Substitutions in a minibinder against WD repeat domain phosphoinositide-interacting protein 2

The target is WD repeat domain phosphoinositide-interacting protein 2 from Bdelloidea, or possibly one domain of it.

Target sequence: MSVNRYSRTTTDVLSLRFNQDSTCFICATCDGIRIFNVEPFAQKSFLDVGRATYAEMLYRTNLIAYVPADHVTGLSSNVVNVYDDERKVHVLELCFSLPVVSIRMSRTRLLVVLVRKIHIFSFPNQCRLLHTIDTRDNPRGLCELSNTDGSLLVFPFNAKTKGGFVQFLSILNNHTTRSETAGAIDDEATSLDFNCVSSNI

Starting binder: MSNFENLKEAFREGRAEIAYTMKMEDEVYVTFEFKDEDGEERYFTVYKTKDGLTSDDDGAEGAEEIMEYLEENIFPELEE

Predicted structure:
């Protein structure tokens, strides 16, 4: 795939997310990853990693997780990279069998969201698979962690009945507590509910 | 049946697939996915160090046999 030699837009933002305490935001772009401080507003960092379709910070730490674009399609690849911006090295590379739709991080967990699964890893210490959740078809990668401590996970639930459902799980200490909330009757994607959760700025 | 015995059966039947690989500095991990005999999705992780392959279940009965299989037949292809 070739790049236009004569011009390059820096406004091609493929993903924008606030960090967990909303003091920074991170942009995945066609050129790489940019991190901005909110107040005072300033660019803090640029990672020259090429086109990335998703990026996530871990509070104000040096750890940055991202999904590089597939170089053939320009869409999300099956890879999650974690970069340490202080040591200037990649410290983790995960390669899945399917494209990665989104990522979430807490101080103790890394969540990788695929179209029908969420893999939950211990993180950043002893990165090990703790649990895998089967979800309904989730092409937008809708899920959210509670911002206070990341102890609660909300995601689209795979139920056999019509209507959109979400499930809440307590993911600290590998305990699971399930509760269900029915979504709109005529749209299982319930885009309004899930978009509000996934676009939490 | 143990998760390791289910993995052996899945490999024998050609049902085990690689779910993901993970690279962390000096270590490579491979996690396999398969369905056990009850139809439930299972995961099993093997990691390679300079001293050979190991897993969290390496003390399980029969673990050495499957680990030798993986080291000889699967991991060489992953490492190139």
């Amino acid at each position: 795939m070739s790049v236009n030699r004569y011009s390059r837009t820096t406004t091609d933002v493929l993903s924008l997310r606030f960090n967990q305490d909303s003091t920074c935001f991170i942009c995945a772009t066609c050129d790489g990853i940019r991190i901005f401080n909110v107040e005072p507003f300033a660019q803090k960092s640029f990672l020259d990693v090429g086109r990335a379709t998703y990026a996530e910070m871990l509070y104000r730490t040096n750890l940055i997780a991202y999904v590089p674009a597939d170089h053939v399609t320009g869409l999300s690849s099956n890879v999650v990279n974690v970069y340490d911006d202080e040591r200037k090295v990649h410290v983790l590379e995960l390669c899945f069998s399917l494209p990665v739709v989104s990522i979430r991080m807490s101080r103790t967990r890394l969540l990788v969201v695929l179209v029908r699964k969420i893999h939950i890893f211990s993180f950043p210490n002893q990165c090990r698979l703790l649990h895998t959740i089967d979800t309904r078809d989730n092409p937008r990668g809708l899920c959210e962690l509670s911002n206070t401590d990341g102890s609660l996970l909300v995601f689209p639930f795979n139920a056999k009945t019509k209507g959109g459902f979400v499930q809440f799980l307590s993911i600290l200490n590998n305990h699971t507590t399930r509760s269900e909330t029915a979504g709109a009757i005529d749209d299982e994607a319930t885009s309004l509910d899930f978009n509000c959760v996934s676009s939490n700025i | 049946m143990s998760n390791f015995e289910n993995l052996k059966e899945a490999f024998r039947e050609g049902r085990a697939e690689i779910a993901y690989t993970m690279k962390m500095e000096d270590e490579v991990y491979v996690t396999f996915e398969f369905k056990d005999e009850d139809g439930e999705e299972r995961y099993f992780t093997v990691y390679k160090t300079k001293d050979g392959l190991t897993s969290d279940d390496d003390g399980a009965e029969g673990a050495e046999e499957i680990m030798e299989y993986l080291e000889e037949n699967i991991f060489p292809e992953l490492e190139e």

All structures and effects described here come from computation, and none was measured experimentally.

The first candidate, Y43->S in the binder's third strand, is predicted to be deleterious. The tyrosine hydrogen bonds to target K117 and lies against H119, L129 and T132, whereas serine makes no lasting contact. Binder E33 and E41 also lose their salt bridges to target K117. Serine keeps a hydroxyl but is probably too short to reach this patch. The starting design remains the parent.

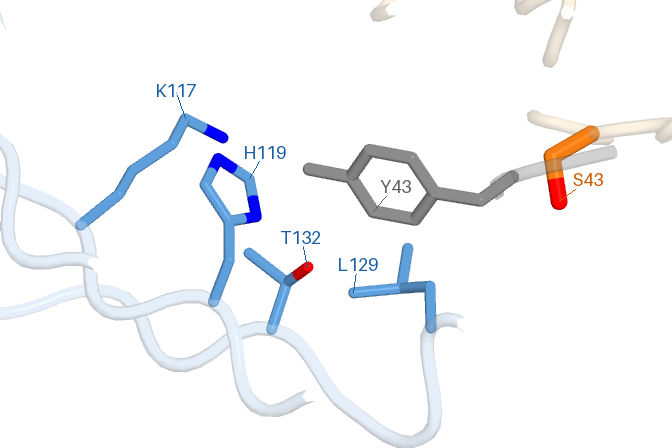
Y43->S, with the old side chain in gray, the new one in orange, and target K117, H119, L129 and T132 in blue. These views use one predicted model apiece and draw its polar contacts as dashes; the text follows the consensus of the predictions, so the two can differ.

M22->Y, in the binder's first strand, is predicted to be strongly deleterious. Methionine nestles against target L92, L94 and C127. With tyrosine the complex cannot be modelled reliably, so there are no new contacts to inspect. A rigid ring may simply not fit where the slim, flexible methionine does.

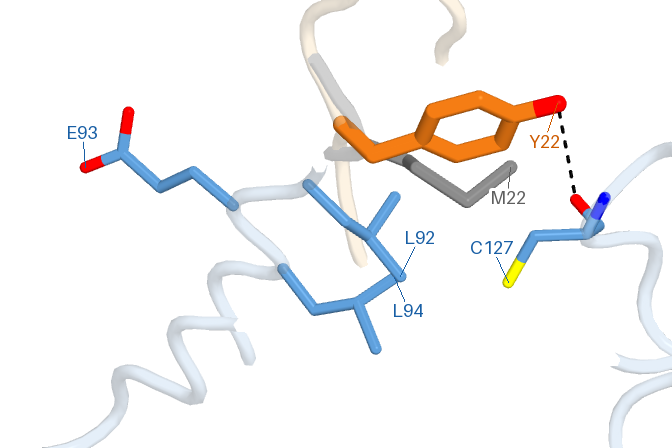
M22->Y beside target L92, E93, L94 and C127.

E25->P, in the loop after that strand, is predicted to be beneficial. The binder trades a salt bridge with target R87 for nonpolar contact with V91. Elsewhere, binder M22 reaches target F121 and binder Y47 meets target R128, although binder E33 loses its salt bridge. Proline restricts the backbone and may hold the loop in a shape that suits the target. This candidate becomes the parent.

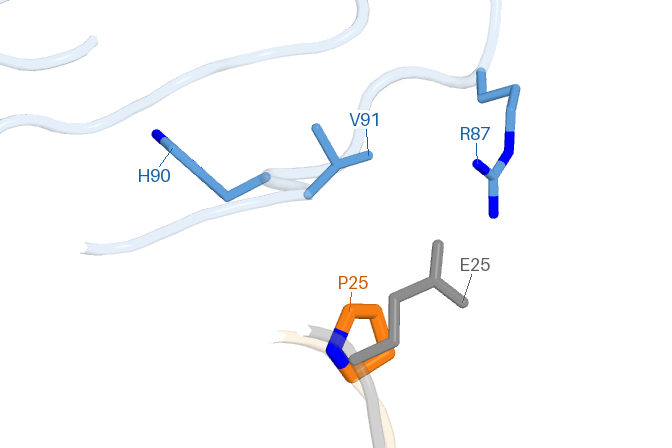
E25->P with target R87, H90 and V91.

For P25->I, the predicted effect is strongly deleterious. Where proline rests on target V91, isoleucine only grazes R87, H90 and V91, and binder M24 comes away from target L92. The return of the binder's E33 salt bridge does not compensate. Since isoleucine is also nonpolar, proline's advantage probably lies in its shape and backbone constraint. P25 stays.

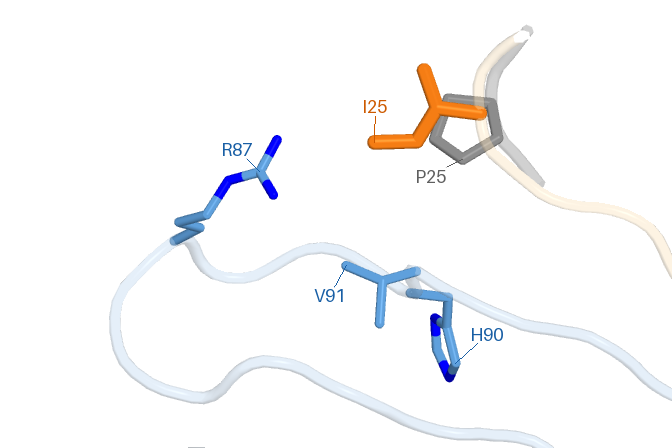
P25->I with target R87, H90 and V91.

Y20->E and M24->G, both in the first strand, are together predicted to be deleterious. Binder Y20 covers a hydrophobic patch of target L94, F96, F121 and L129, of which glutamate keeps only the phenylalanines. Glycine gives up the packing of binder M24 on target L92. Binder M22 and P25 lose contacts too, despite new salt bridges from E27 and E33. Placing a charge on a greasy surface and removing a side chain could both be costly, and this candidate cannot separate them.

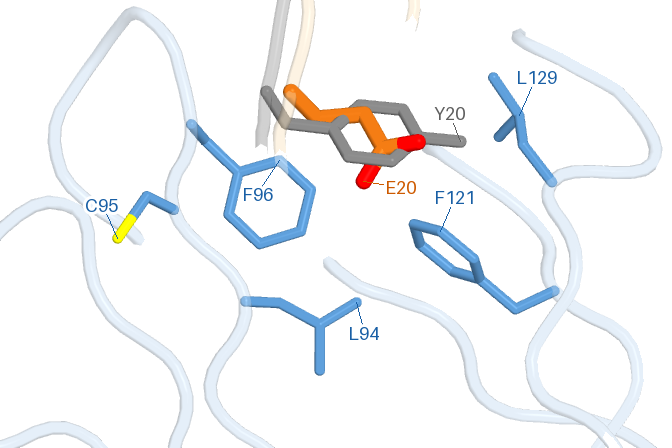
Y20->E among target L94, C95, F96, F121 and L129.

The third-strand pair E41->Q and Y47->E comes out as neutral in the prediction. Binder E41 forms a salt bridge with target K117 but sits near the like-charged D134, while binder Y47 packs against and hydrogen bonds to target R128. Neither replacement keeps a steady contact. Relief of the repulsion, plus binder E33 taking over at target K117, may offset the losses, or these contacts may be worth little. The parent is unchanged.

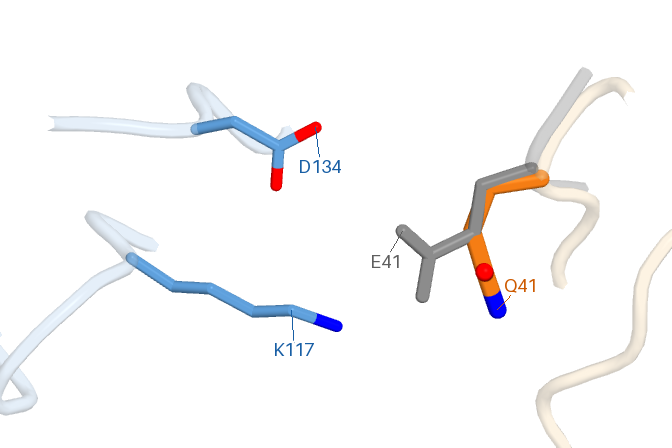
E41->Q near target K117 and D134.

Combining T21->M with K23->M in the first strand is predicted to be strongly deleterious. These positions make backbone hydrogen bonds to target C95 and E93, respectively, pairing the binder's strand with one of the target's. Both bonds survive, and binder M23 even adds packing on those same residues. The contacts do not explain the drop, and both substitutions are set aside.

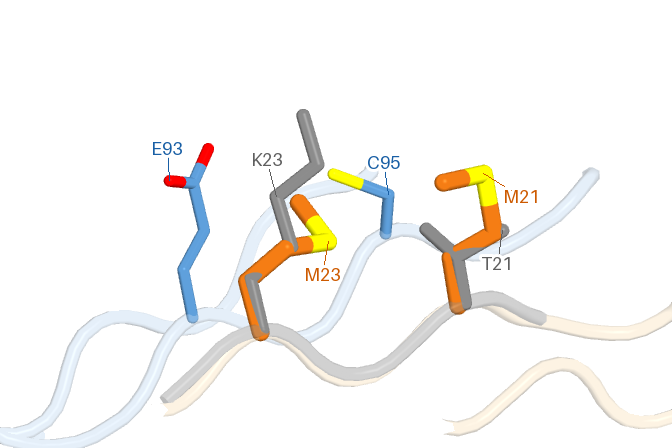
T21->M and K23->M opposite target E93 and C95.

With M22->F, the prediction is strongly deleterious. The parent's methionine touches target L92, L94, F121 and C127, while the phenylalanine candidate yields no trustworthy arrangement of the complex. Tyrosine behaves the same way, which suggests that the trouble is the aromatic ring they share and not tyrosine's hydroxyl.

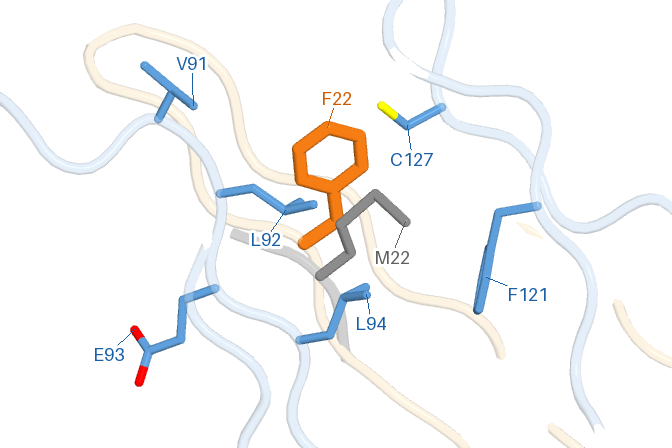
M22->F amid target residues including L92, L94, F121 and C127.

Y20->M together with Y43->L is predicted to be neutral. Binder M20 stays on target F96, F121 and L129, exchanging L94 for H119. Binder L43 retains only target T132 and loses the hydrogen bond to K117. That bond appears dispensable in this setting, perhaps because the two nonpolar replacements still cover most of the same surface between them. The parent keeps both tyrosines.

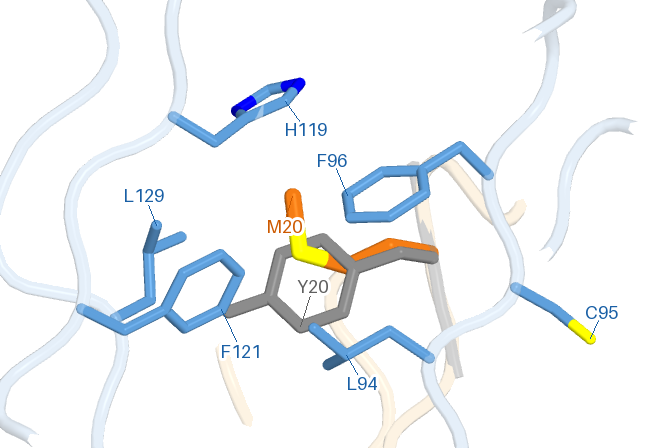
Y20->M with target L94, C95, F96, H119, F121 and L129.

On its own, Y20->F has a neutral predicted effect. Phenylalanine preserves the packing on target L94, F96, F121 and L129 and adds H119. The hydroxyl therefore seems unimportant, as one would expect if the position mainly supplies hydrophobic bulk. The substitution is not carried forward.

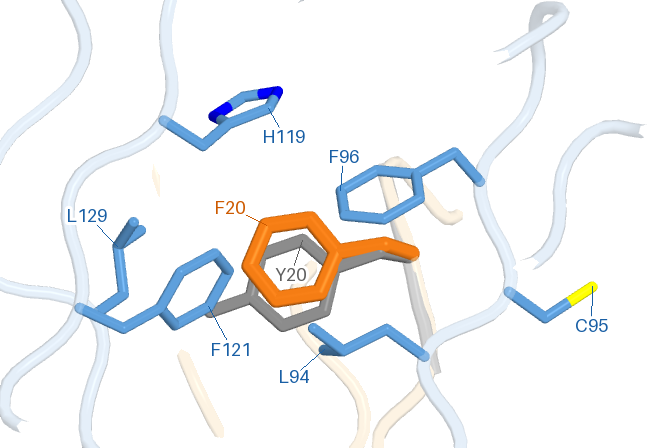
Y20->F against target L94, C95, F96, H119, F121 and L129.

In the binder's second strand, E33->I is predicted to be neutral. The glutamate only brushes target K117 in this parent, and isoleucine has no steady partner, so little is lost or gained. The way the E33 salt bridge comes and goes among candidates also suggests a minor role. The parent retains glutamate.

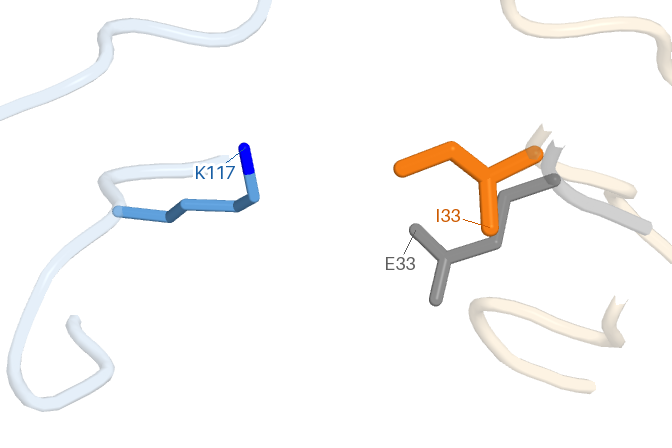
E33->I near target K117.

The candidate with Y29->Q in the second strand and A63->V in the second helix is predicted to be beneficial. Tyrosine hardly reaches target Q126 and C127, whereas the flexible glutamine hydrogen bonds to the backbone of C127 in that loop. Binder E27 also gains a salt bridge with target R128, and binder E41 is no longer close to target D134. Position 63 has no steady target contact with either side chain. The new polar contacts are a plausible cause, but valine could contribute through the binder's own fold. Both substitutions pass into the new parent.

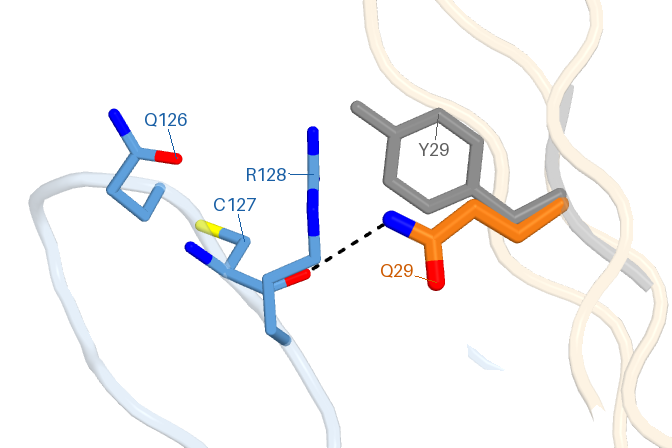
Y29->Q beside target Q126, C127 and R128.

M22->S with K23->N gives a deleterious prediction. Serine has only glancing contact with target L92, E93 and L94, in place of methionine's packing on L92, L94, F121 and C127. Binder N23 maintains the backbone hydrogen bond to target E93. Lost hydrophobic packing is the likelier explanation, though a cost from replacing the lysine cannot be excluded.

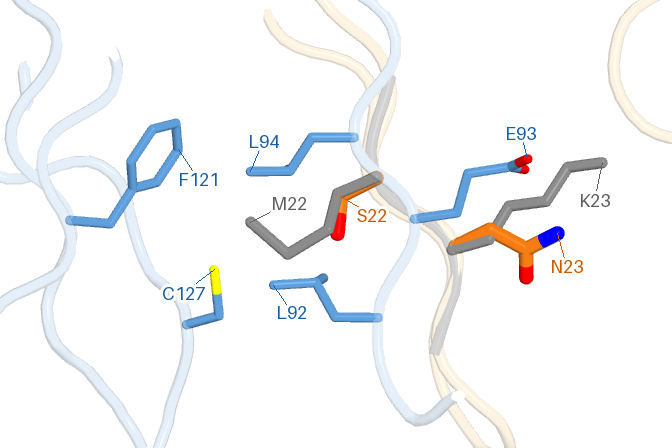
M22->S and K23->N with target L92, E93, L94, F121 and C127.

At the binder's C terminus, E80->Q is predicted to be beneficial. The substitution removes a negative charge, but neither residue makes a lasting contact with the target, so the interface offers no explanation. This candidate takes over as the parent.

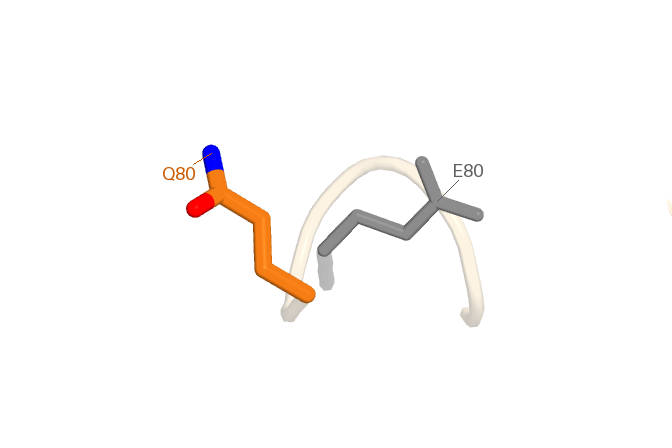
E80->Q, with no target residue near enough to be drawn.

E27->S, in the second strand, is predicted to be deleterious. Glutamate forms a salt bridge with target R128, and the short, uncharged serine puts nothing in its place. No other contact changes, which points to this charge pair as a useful part of the interface. E27 is retained.

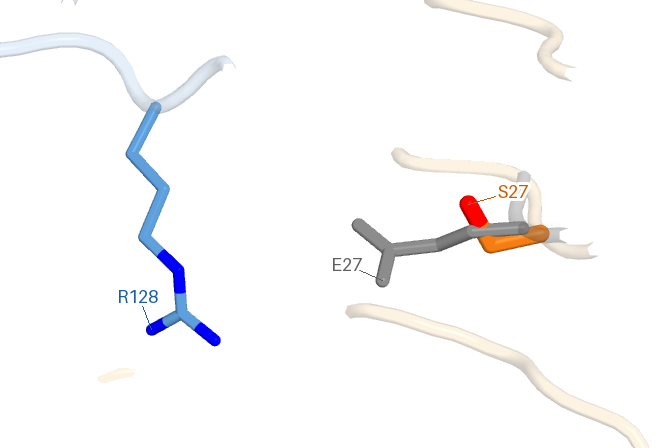
E27->S next to target R128.

The best design overall carries E25->P, Y29->Q, A63->V and E80->Q, and is predicted to be far better than the start.

Final binder: MSNFENLKEAFREGRAEIAYTMKMPDEVQVTFEFKDEDGEERYFTVYKTKDGLTSDDDGAEGVEEIMEYLEENIFPELEQ

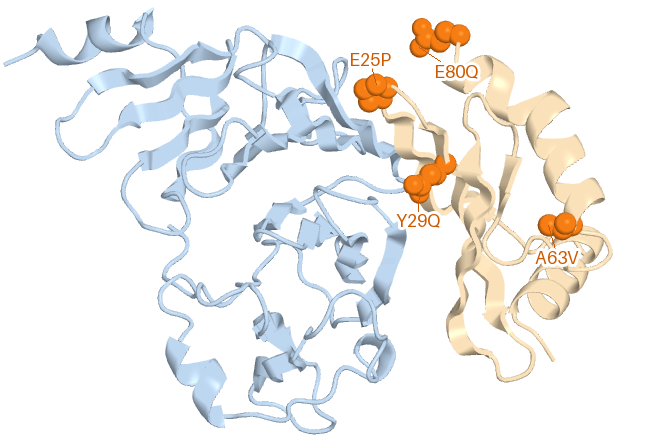
The whole final complex, with the target in pale blue, the binder in pale orange, and side chains that differ from the start as orange spheres.

Against this target, the predictions favor a binder strand whose backbone pairs with target S97, C95 and E93 through binder A19, T21 and K23, with hydrophobic side chains at the alternating positions. Binder position 20 wants a large, mostly nonpolar residue over target F96, F121 and L129. Tyrosine and phenylalanine serve about equally, and methionine is tolerated alongside L43. Position 22 is more selective, with methionine favored over everything else tried. Binder M24 and P25 extend the packing to target L92 and V91.

Around that core, the predictions favor an acid at binder position 27 for target R128, and a sizeable side chain at 43 near target H119, L129 and T132. Glutamine at 29, which reaches the backbone of target C127, is favored in combination with V63, and Q80 is favored for no evident structural reason. The binder's acids at 33 and 41 each look replaceable. The substitutions to avoid are aromatic rings at 22, isoleucine at 25 and serine at 27 or 43, along with the pairs Y20->E with M24->G, M22->S with K23->N, and T21->M with K23->M.